The target is a TIM barrel protein from Actinomycetes.

Target sequence (possibly one domain of the protein): ALFGNRIAGVDARVQDVLALENLRLAARAAARIDAQVVLEALNSIESPDYPIVSAAHAVRVIEEVGEPNLRFLCDLYHLARMGEDLFDVIATYADRIGHVQIADAPARSRPGTGTLDFEALFAALDTAGYDGWIGLEYLDPDNDWSWIA

Starting minibinder sequence: SRWRPVAIVPVAGDPGRDVLALKREGSSARPPTIVSVGTVEVEDDVATLRDRNGNVVATLEDDILTLYDKDGNVVVEYDNSVRR

The two are predicted to dock like this:
């Protein structure tokens, strides 16, 4: 669990408060080496026990902690698998995004082989002012990079 | 879109990712240094932060923060006391 405490009898909300405090301290320490701390939302289909499975949940934690280098890892594949409106996510949370990752849905495949409109998604990132990197995290046994040349 | 491929830079705290990345044409953005956190557990005043795969990426004990790389090596150790 995201906010697990192994002390028997401790209420889950108390554990969440402690987790937020420690995440805040970790973000402050990471800032000293110019590092970001990111929270990723995964999909619950492939990772049923993972605690954060929506953009809104991740951003709520980020806002509660309130450190400028604690950012949202916007993995468009996982959000798509959870049925989120990716354009709304990008537009709503752009200033919290620290890193973007992509794969096509539903197979976690090379962009252009599934259902996602990456031309439109890239344009949405541009419109939202995202100026970071986009990490490619997809399954491609042939290692075919021609789609981005 | 003007997103162009760049050299792969491994993401700290996320072992097994050799990720080709895209960078917006004309951007001055540098490769990110990223610590990815999936869970935070606190027991006996020790916090353990783990990535999505369960690897320890940070610990906080007695106001000492320790950050780890993907191989478990200490990258940063810092006294996080905020006292004067």
């Amino acid at each position: 669990a995201l906010f697990g405490n192994r002390i028997a009898g401790v209420d889950a909300r108390v554990q969440d408060v402690l987790a937020l405090e420690n995440l805040r301290l970790a973000a402050r320490a990471a800032a000293r080496i110019d590092a970001q701390v990111v929270l990723e939302a995964l999909n619950s289909i492939e990772s049923p026990d993972y605690p954060i499975v929506s953009a809104a949940h991740a951003v709520r934690v980020i806002e509660e902690v309130g450190e400028p280098n604690l950012r949202f890892l916007c993995d468009l594949y996982h959000l798509a698998r959870m049925g989120e409106d990716l354009f709304d996510v990008i537009a709503t949370y752009a200033d919290r995004i620290g890193h973007v990752q992509i794969a096509d849905a539903p197979a976690r495949s090379r962009p252009g082989t599934g259902t996602l409109d990456f031309e439109a998604l890239f344009a949405a990132l541009d419109t939202a002012g995202y100026d970071g990197w986009i990490g490619l995290e997809y399954l491609d046994p042939d290692n075919d990079w021609s789609w981005i040349a | 879109s003007r997103w162009r491929p760049v050299a792969i830079v491994p993401v700290a705290g996320d072992p097994g990712r050799d990720v080709l990345a895209l960078k917006r044409e004309g951007s001055s953005a540098r490769p990110p240094t990223i610590v990815s956190v999936g869970t935070v557990e606190v027991e006996d005043d020790v916090a353990t932060l783990r990535d999505r795969n369960g690897n320890v990426v940070a610990t906080l004990e007695d106001d000492i923060l320790t950050l780890y790389d993907k191989d478990g090596n200490v990258v940063v150790e810092y006294d996080n006391s905020v006292r004067r």

All the structures and binding outcomes below were computed, and none was measured.

Trp3→Ala was predicted to be severely damaging relative to the starting design, which served as the baseline. On the binder's first strand, Trp3 had rested against the target's Phe122, Tyr130 and Ile134 and hydrogen bonded to Asp126. The variant could not be placed reliably, probably because a methyl group neither covers that hydrophobic patch nor donates a hydrogen bond.

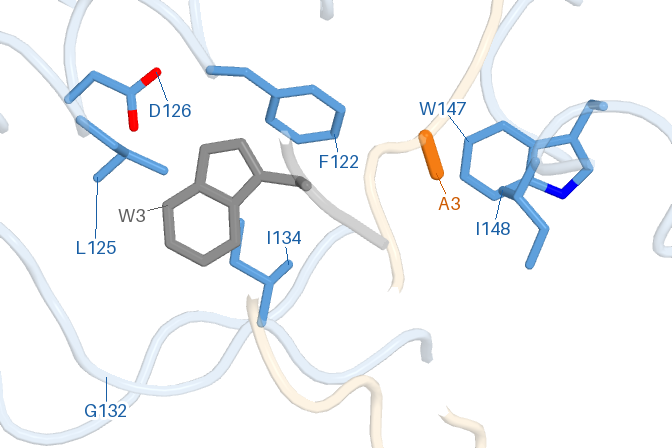
Trp3→Ala overlaid on the earlier pose near target Phe122, Asp126 and Ile134, with the old side chain gray, the new one orange and target residues blue. The close-ups each come from a single predicted structure, whose polar contacts are dashed; only those that persist from model to model count as bonds in the text.

Pro5→Ile was also predicted to be very damaging. Further along that strand, Pro5 had touched the target's Ile148, and the variant's binding mode was uncertain. Isoleucine is hydrophobic too, so proline's compact shape or backbone restraint may have been what mattered.

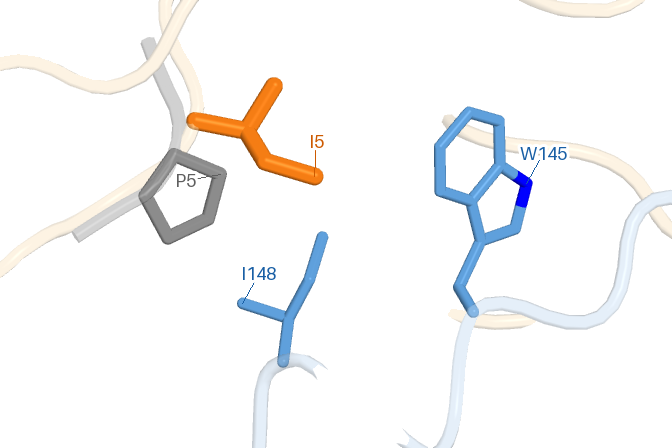
Pro5→Ile beside target Trp145 and Ile148.

For Lys23→Pro/Ala29→Tyr, the prediction was damaging. Position 23, on the second strand, still touched the target's Trp133, while position 29, in the following loop, traded a backbone hydrogen bond to Trp133 for packing against it. That exchange may have been unfavorable, or proline may have strained the strand.

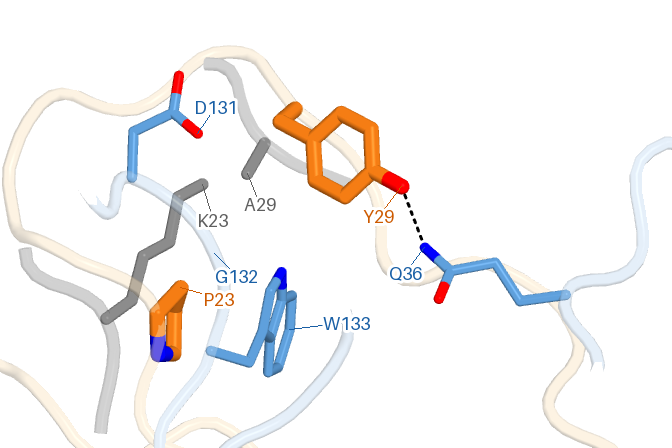
Lys23→Pro/Ala29→Tyr near target Gly132 and Trp133.

Gly38→Val/Leu67→Trp was predicted to be damaging. Gly38, on the third strand, had only grazed the target's Tyr50 and Pro51, and Leu67, on the sixth, had lain against the target's helical Ala30. No dependable complex emerged. Both mutations added bulk, so crowding at either site was plausible.

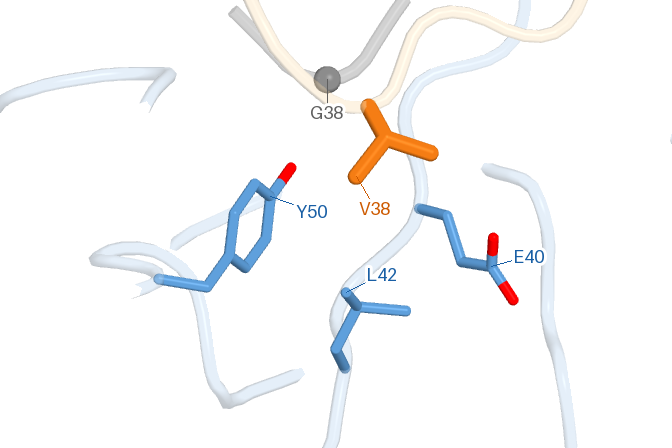
Gly38→Val near target Glu40, Leu42 and Tyr50.

Arg17→Lys/Val76→Ala came out as strongly damaging in the prediction. From a binder loop, Arg17 had formed a salt bridge with the target's Glu137 and a hydrogen bond with Gln101, while Val76, on the seventh strand, had contacted the target's Ile33. The variant's placement was unresolved. Lysine keeps the charge but lacks arginine's forked hydrogen-bonding group, and alanine offers less hydrophobic surface, so either could have been responsible.

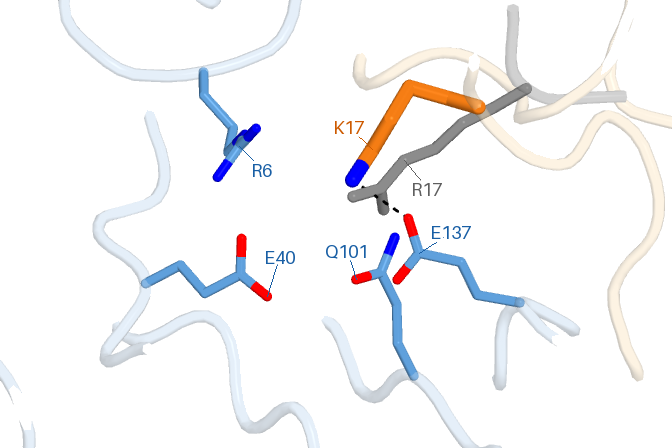
Arg17→Lys with target Glu40, Gln101 and Glu137.

Ser1→Tyr was predicted to be highly damaging. The binder's N-terminal serine had merely brushed the target's Phe122, yet the variant had no trustworthy docking arrangement. So faint a contact did not explain the size of the effect.

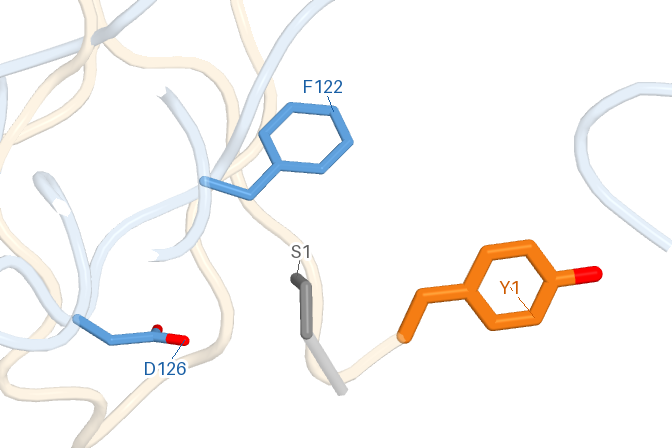
Ser1→Tyr overlaid on the earlier pose beside target Phe122 and Asp126.

With Ala7→Met/Arg24→Gln, the predicted effect was severely damaging, and the complex was poorly defined. Ala7, on the first strand, had skimmed the target's Trp133, and Arg24, on the second, had formed a salt bridge with the target's Asp126. Neutral glutamine cannot preserve that charge pair, though methionine's extra length could also have interfered.

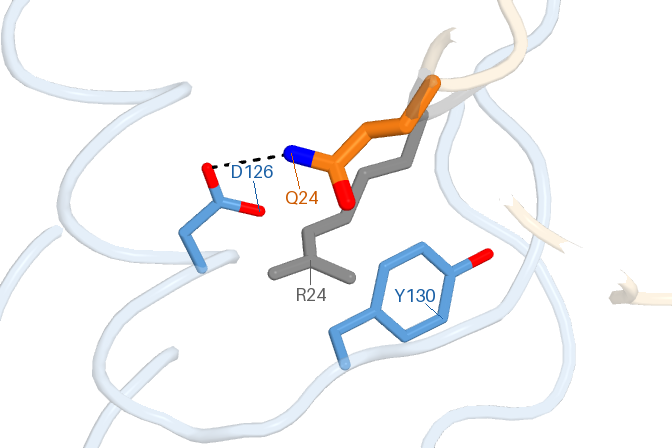
Arg24→Gln near target Asp126 and Tyr130.

Glu41→Asp was predicted to be advantageous and became the baseline. On the third strand, glutamate had simply leaned against the target's Gly4, whereas aspartate hydrogen bonded to that residue's backbone. The shorter side chain apparently positioned its carboxylate better. Elsewhere, binder Leu49, Val76 and Tyr78 gained contacts with the target's helical Asn22, Ala29 and Arg28, respectively, while binder Leu65 left Ala29. Binder Arg17 lost its packing against the target's Glu137 but moved away from the like-charged Arg108.

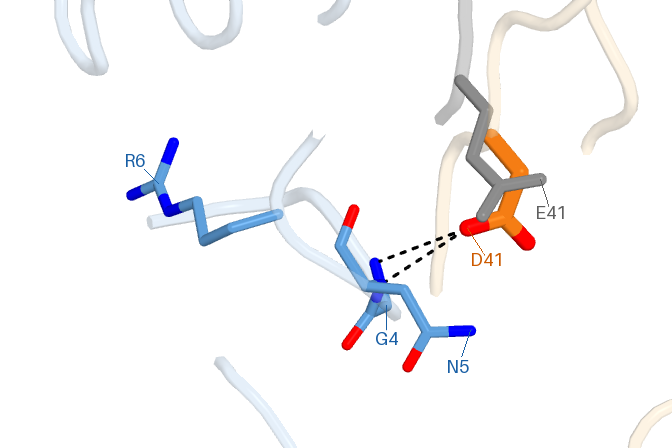
Glu41→Asp beside target Gly4, Asn5 and Arg6.

Against this baseline, Pro15→Met/Asp41→Thr was predicted to be damaging. Methionine reached the target's His99 from a loop position that had made no lasting contact. Threonine, however, only grazed the target's Gly4 and Asn5, and binder Leu20 lost touch with the target's Ile148. Giving up aspartate's hydrogen bond was a plausible cause, although the mutations were not separated.

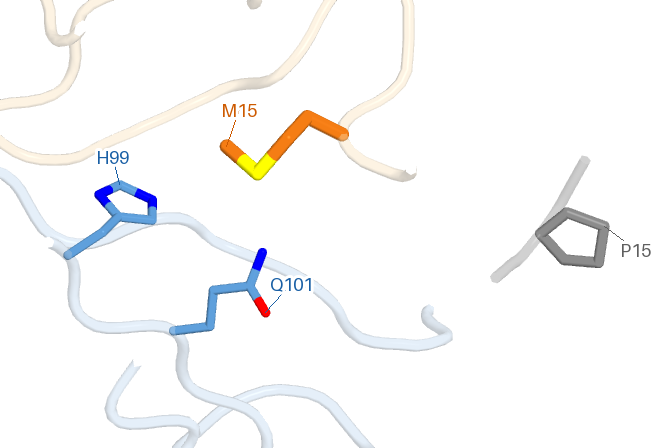
Pro15→Met near target His99 and Gln101, with the old binder overlaid on the new pose.

Val35→Ile/Thr39→Ser, both on the third strand, was likewise predicted to be damaging. Ile35 kept the backbone pairing with the target's Gln36 and Val38 and added contact with Ala35. Ser39, lacking threonine's methyl group, lost the target's Pro51 and scarcely reached Gly4. The recently gained helix contacts of binder Leu49, Val76 and Tyr78 also vanished, though Leu65 recovered its own. These losses may have outweighed the gains.

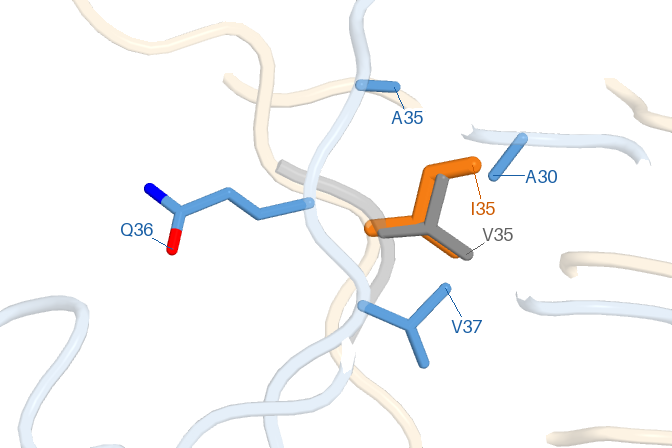
Val35→Ile among target Ala35, Gln36 and Val37.

The prediction for Asp18→Phe/Ala21→Val was very damaging. These second-strand residues had lain against the target's Trp145 and Trp133, respectively, and the variant could not be docked with confidence. Either larger side chain may have hindered this strand from pairing with the target.

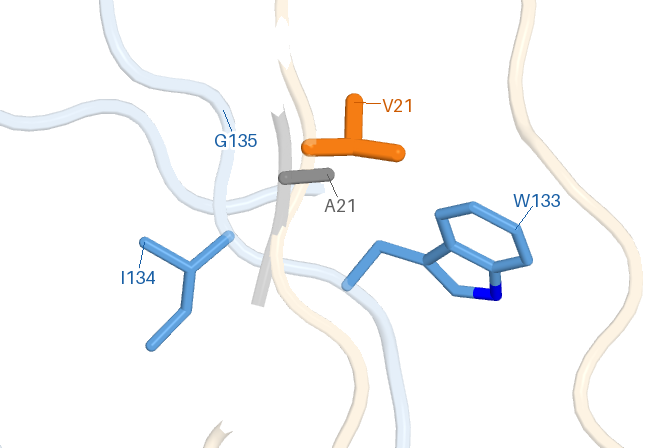
Ala21→Val beside target Trp133, Ile134 and Gly135.

Ile34→Leu/Gly38→Ala was predicted to be advantageous, and both third-strand mutations joined the baseline. Leu34 kept isoleucine's contacts with the target's Val38 and His99, while Ala38 turned a glancing approach to the target's Tyr50 into real packing. Binder Trp3 also settled against the target's Asp126, and binder Leu22 lost side-chain contact with the target's Ile134. A methyl group may fit at position 38 where the earlier valine was too large, but neither was tested alone.

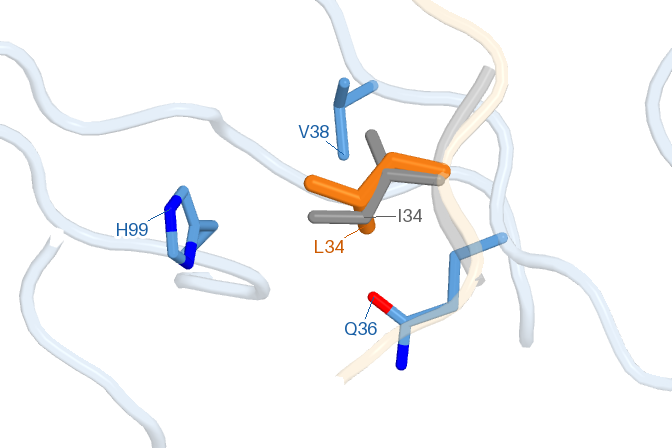
Ile34→Leu with target Gln36, Val38 and His99.

Asp18→Val/Leu22→Val was predicted to be strongly damaging and left the binding mode unclear. Binder Asp18 had touched the target's Trp145, while binder Leu22 had nestled against Phe122 and Leu136 and paired through its backbone with Ile134. Valine may have been too short for that hydrophobic site, but Asp18 had again been replaced as well.

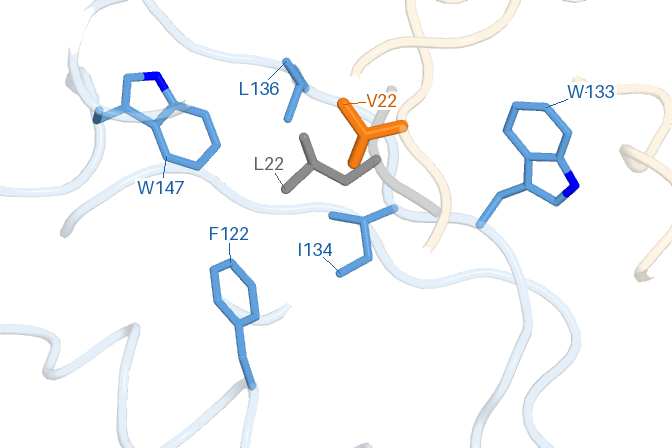
Leu22→Val among target Phe122, Ile134 and Leu136.

Asp18→Leu/Asp41→Tyr was predicted to be severely damaging, again without a reliable complex. In the baseline, Asp18 met the target's Trp145 and Asp41 now hydrogen bonded to the backbone of the target's Asn5, a role that bulky tyrosine was unlikely to reproduce. Every hydrophobic replacement of Asp18 had fared very badly, suggesting a preference for a small polar residue there, though each came with another mutation.

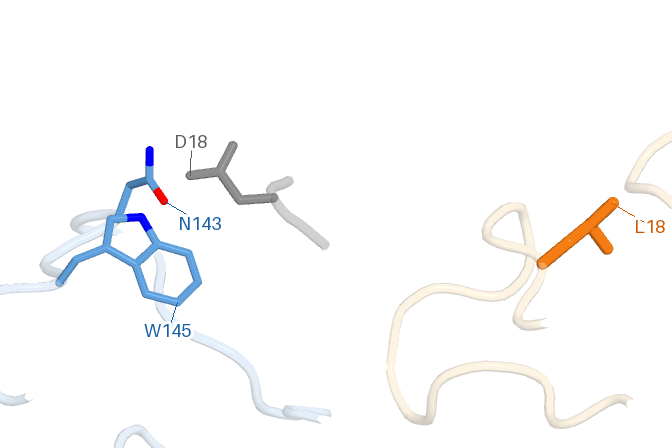
Asp18→Leu overlaid on the earlier pose near target Asn143 and Trp145.

On its own, Arg30→Ser was predicted to be damaging. This loop position kept its backbone hydrogen bond to the target's Trp133. Binder Leu22 regained packing with the target's Ile134, and binder Trp3 lost packing with the target's Asp126. These small shifts offered no clear explanation.

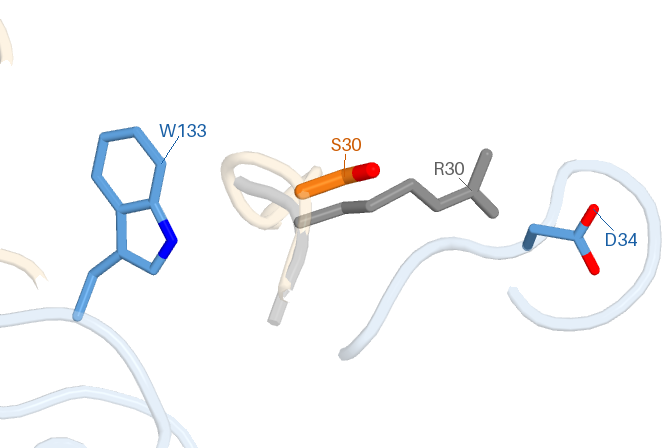
Arg30→Ser near target Asp34 and Trp133.

Val6→Lys/Val42→Leu was predicted to be advantageous and was carried forward. Lys6, on the first strand, maintained contact with the target's Trp133, presumably through its aliphatic stem. At the end of the third strand, Leu42 kept valine's contact with the target's Leu18, reached Gln15 in the same helix and made a backbone hydrogen bond to Asn5. Binder Val19 also gained packing against the target's Leu136. Leucine's longer reach was an appealing explanation, but Lys6 may have contributed.

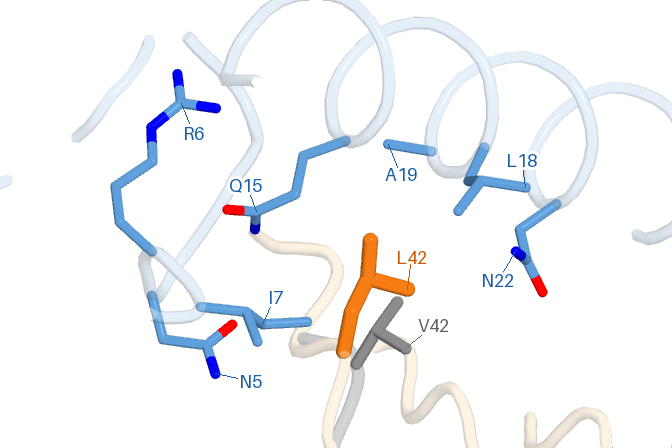
Val42→Leu with target Asn5, Gln15 and Leu18.

That variant was the best overall. It carried Val6→Lys/Ile34→Leu/Gly38→Ala/Glu41→Asp/Val42→Leu and was predicted to be far better than the starting design, with a confidently modelled interface.

Final minibinder sequence: SRWRPKAIVPVAGDPGRDVLALKREGSSARPPTLVSVATVDLEDDVATLRDRNGNVVATLEDDILTLYDKDGNVVVEYDNSVRR

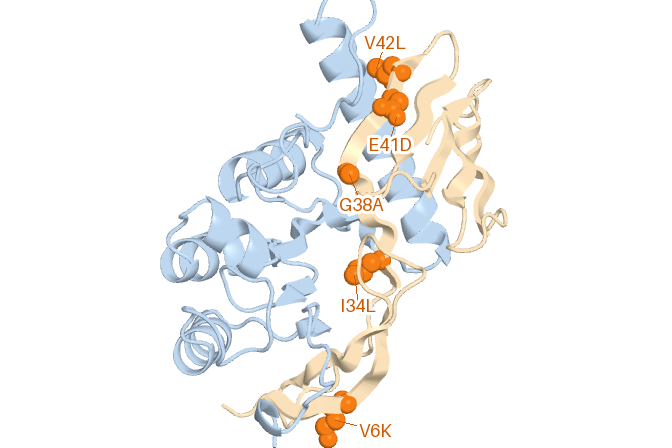
The final complex, with the target pale blue, the binder pale orange and the side chains that differ from the start as orange spheres.

For this target, the predictions favored a binder that paired backbone to backbone with exposed strands: binder Leu20 and Leu22 with target Leu136 and Ile134, and binder Thr33, Val35 and Val37 with target Gln36 and Val38. Around the first pairing, they favored a large hydrogen-bonding aromatic at binder position 3, proline at 5 and probably leucine at 22, covering the hydrophobic surface around target Phe122 and Ile148. Target Trp133 lay against binder positions 6, 7, 21, 23, 31 and 32. Arginines at binder positions 17, 24 and 52 complemented target Glu137, Asp126 and Glu40, although none was tested alone.

Along the third strand, the favored combination was leucine at 34, alanine at 38, threonine at 39, aspartate at 41 and leucine at 42. Of these, only aspartate's benefit was isolated, and its hydrogen bond was no longer evident in the final model. Binder Leu49, Leu60, Leu65, Leu67, Val76 and Tyr78 supplied a hydrophobic face for the target helix running through Asn22 to Ile33.

The predictions argued against shrinking Trp3 or Arg30, swapping Pro5 for isoleucine, or putting tyrosine at position 1. Less certainly, because the mutations came in pairs, they disfavored hydrophobic residues at 18, proline at 23, and added bulk at 21, 67 or, beyond alanine, 38.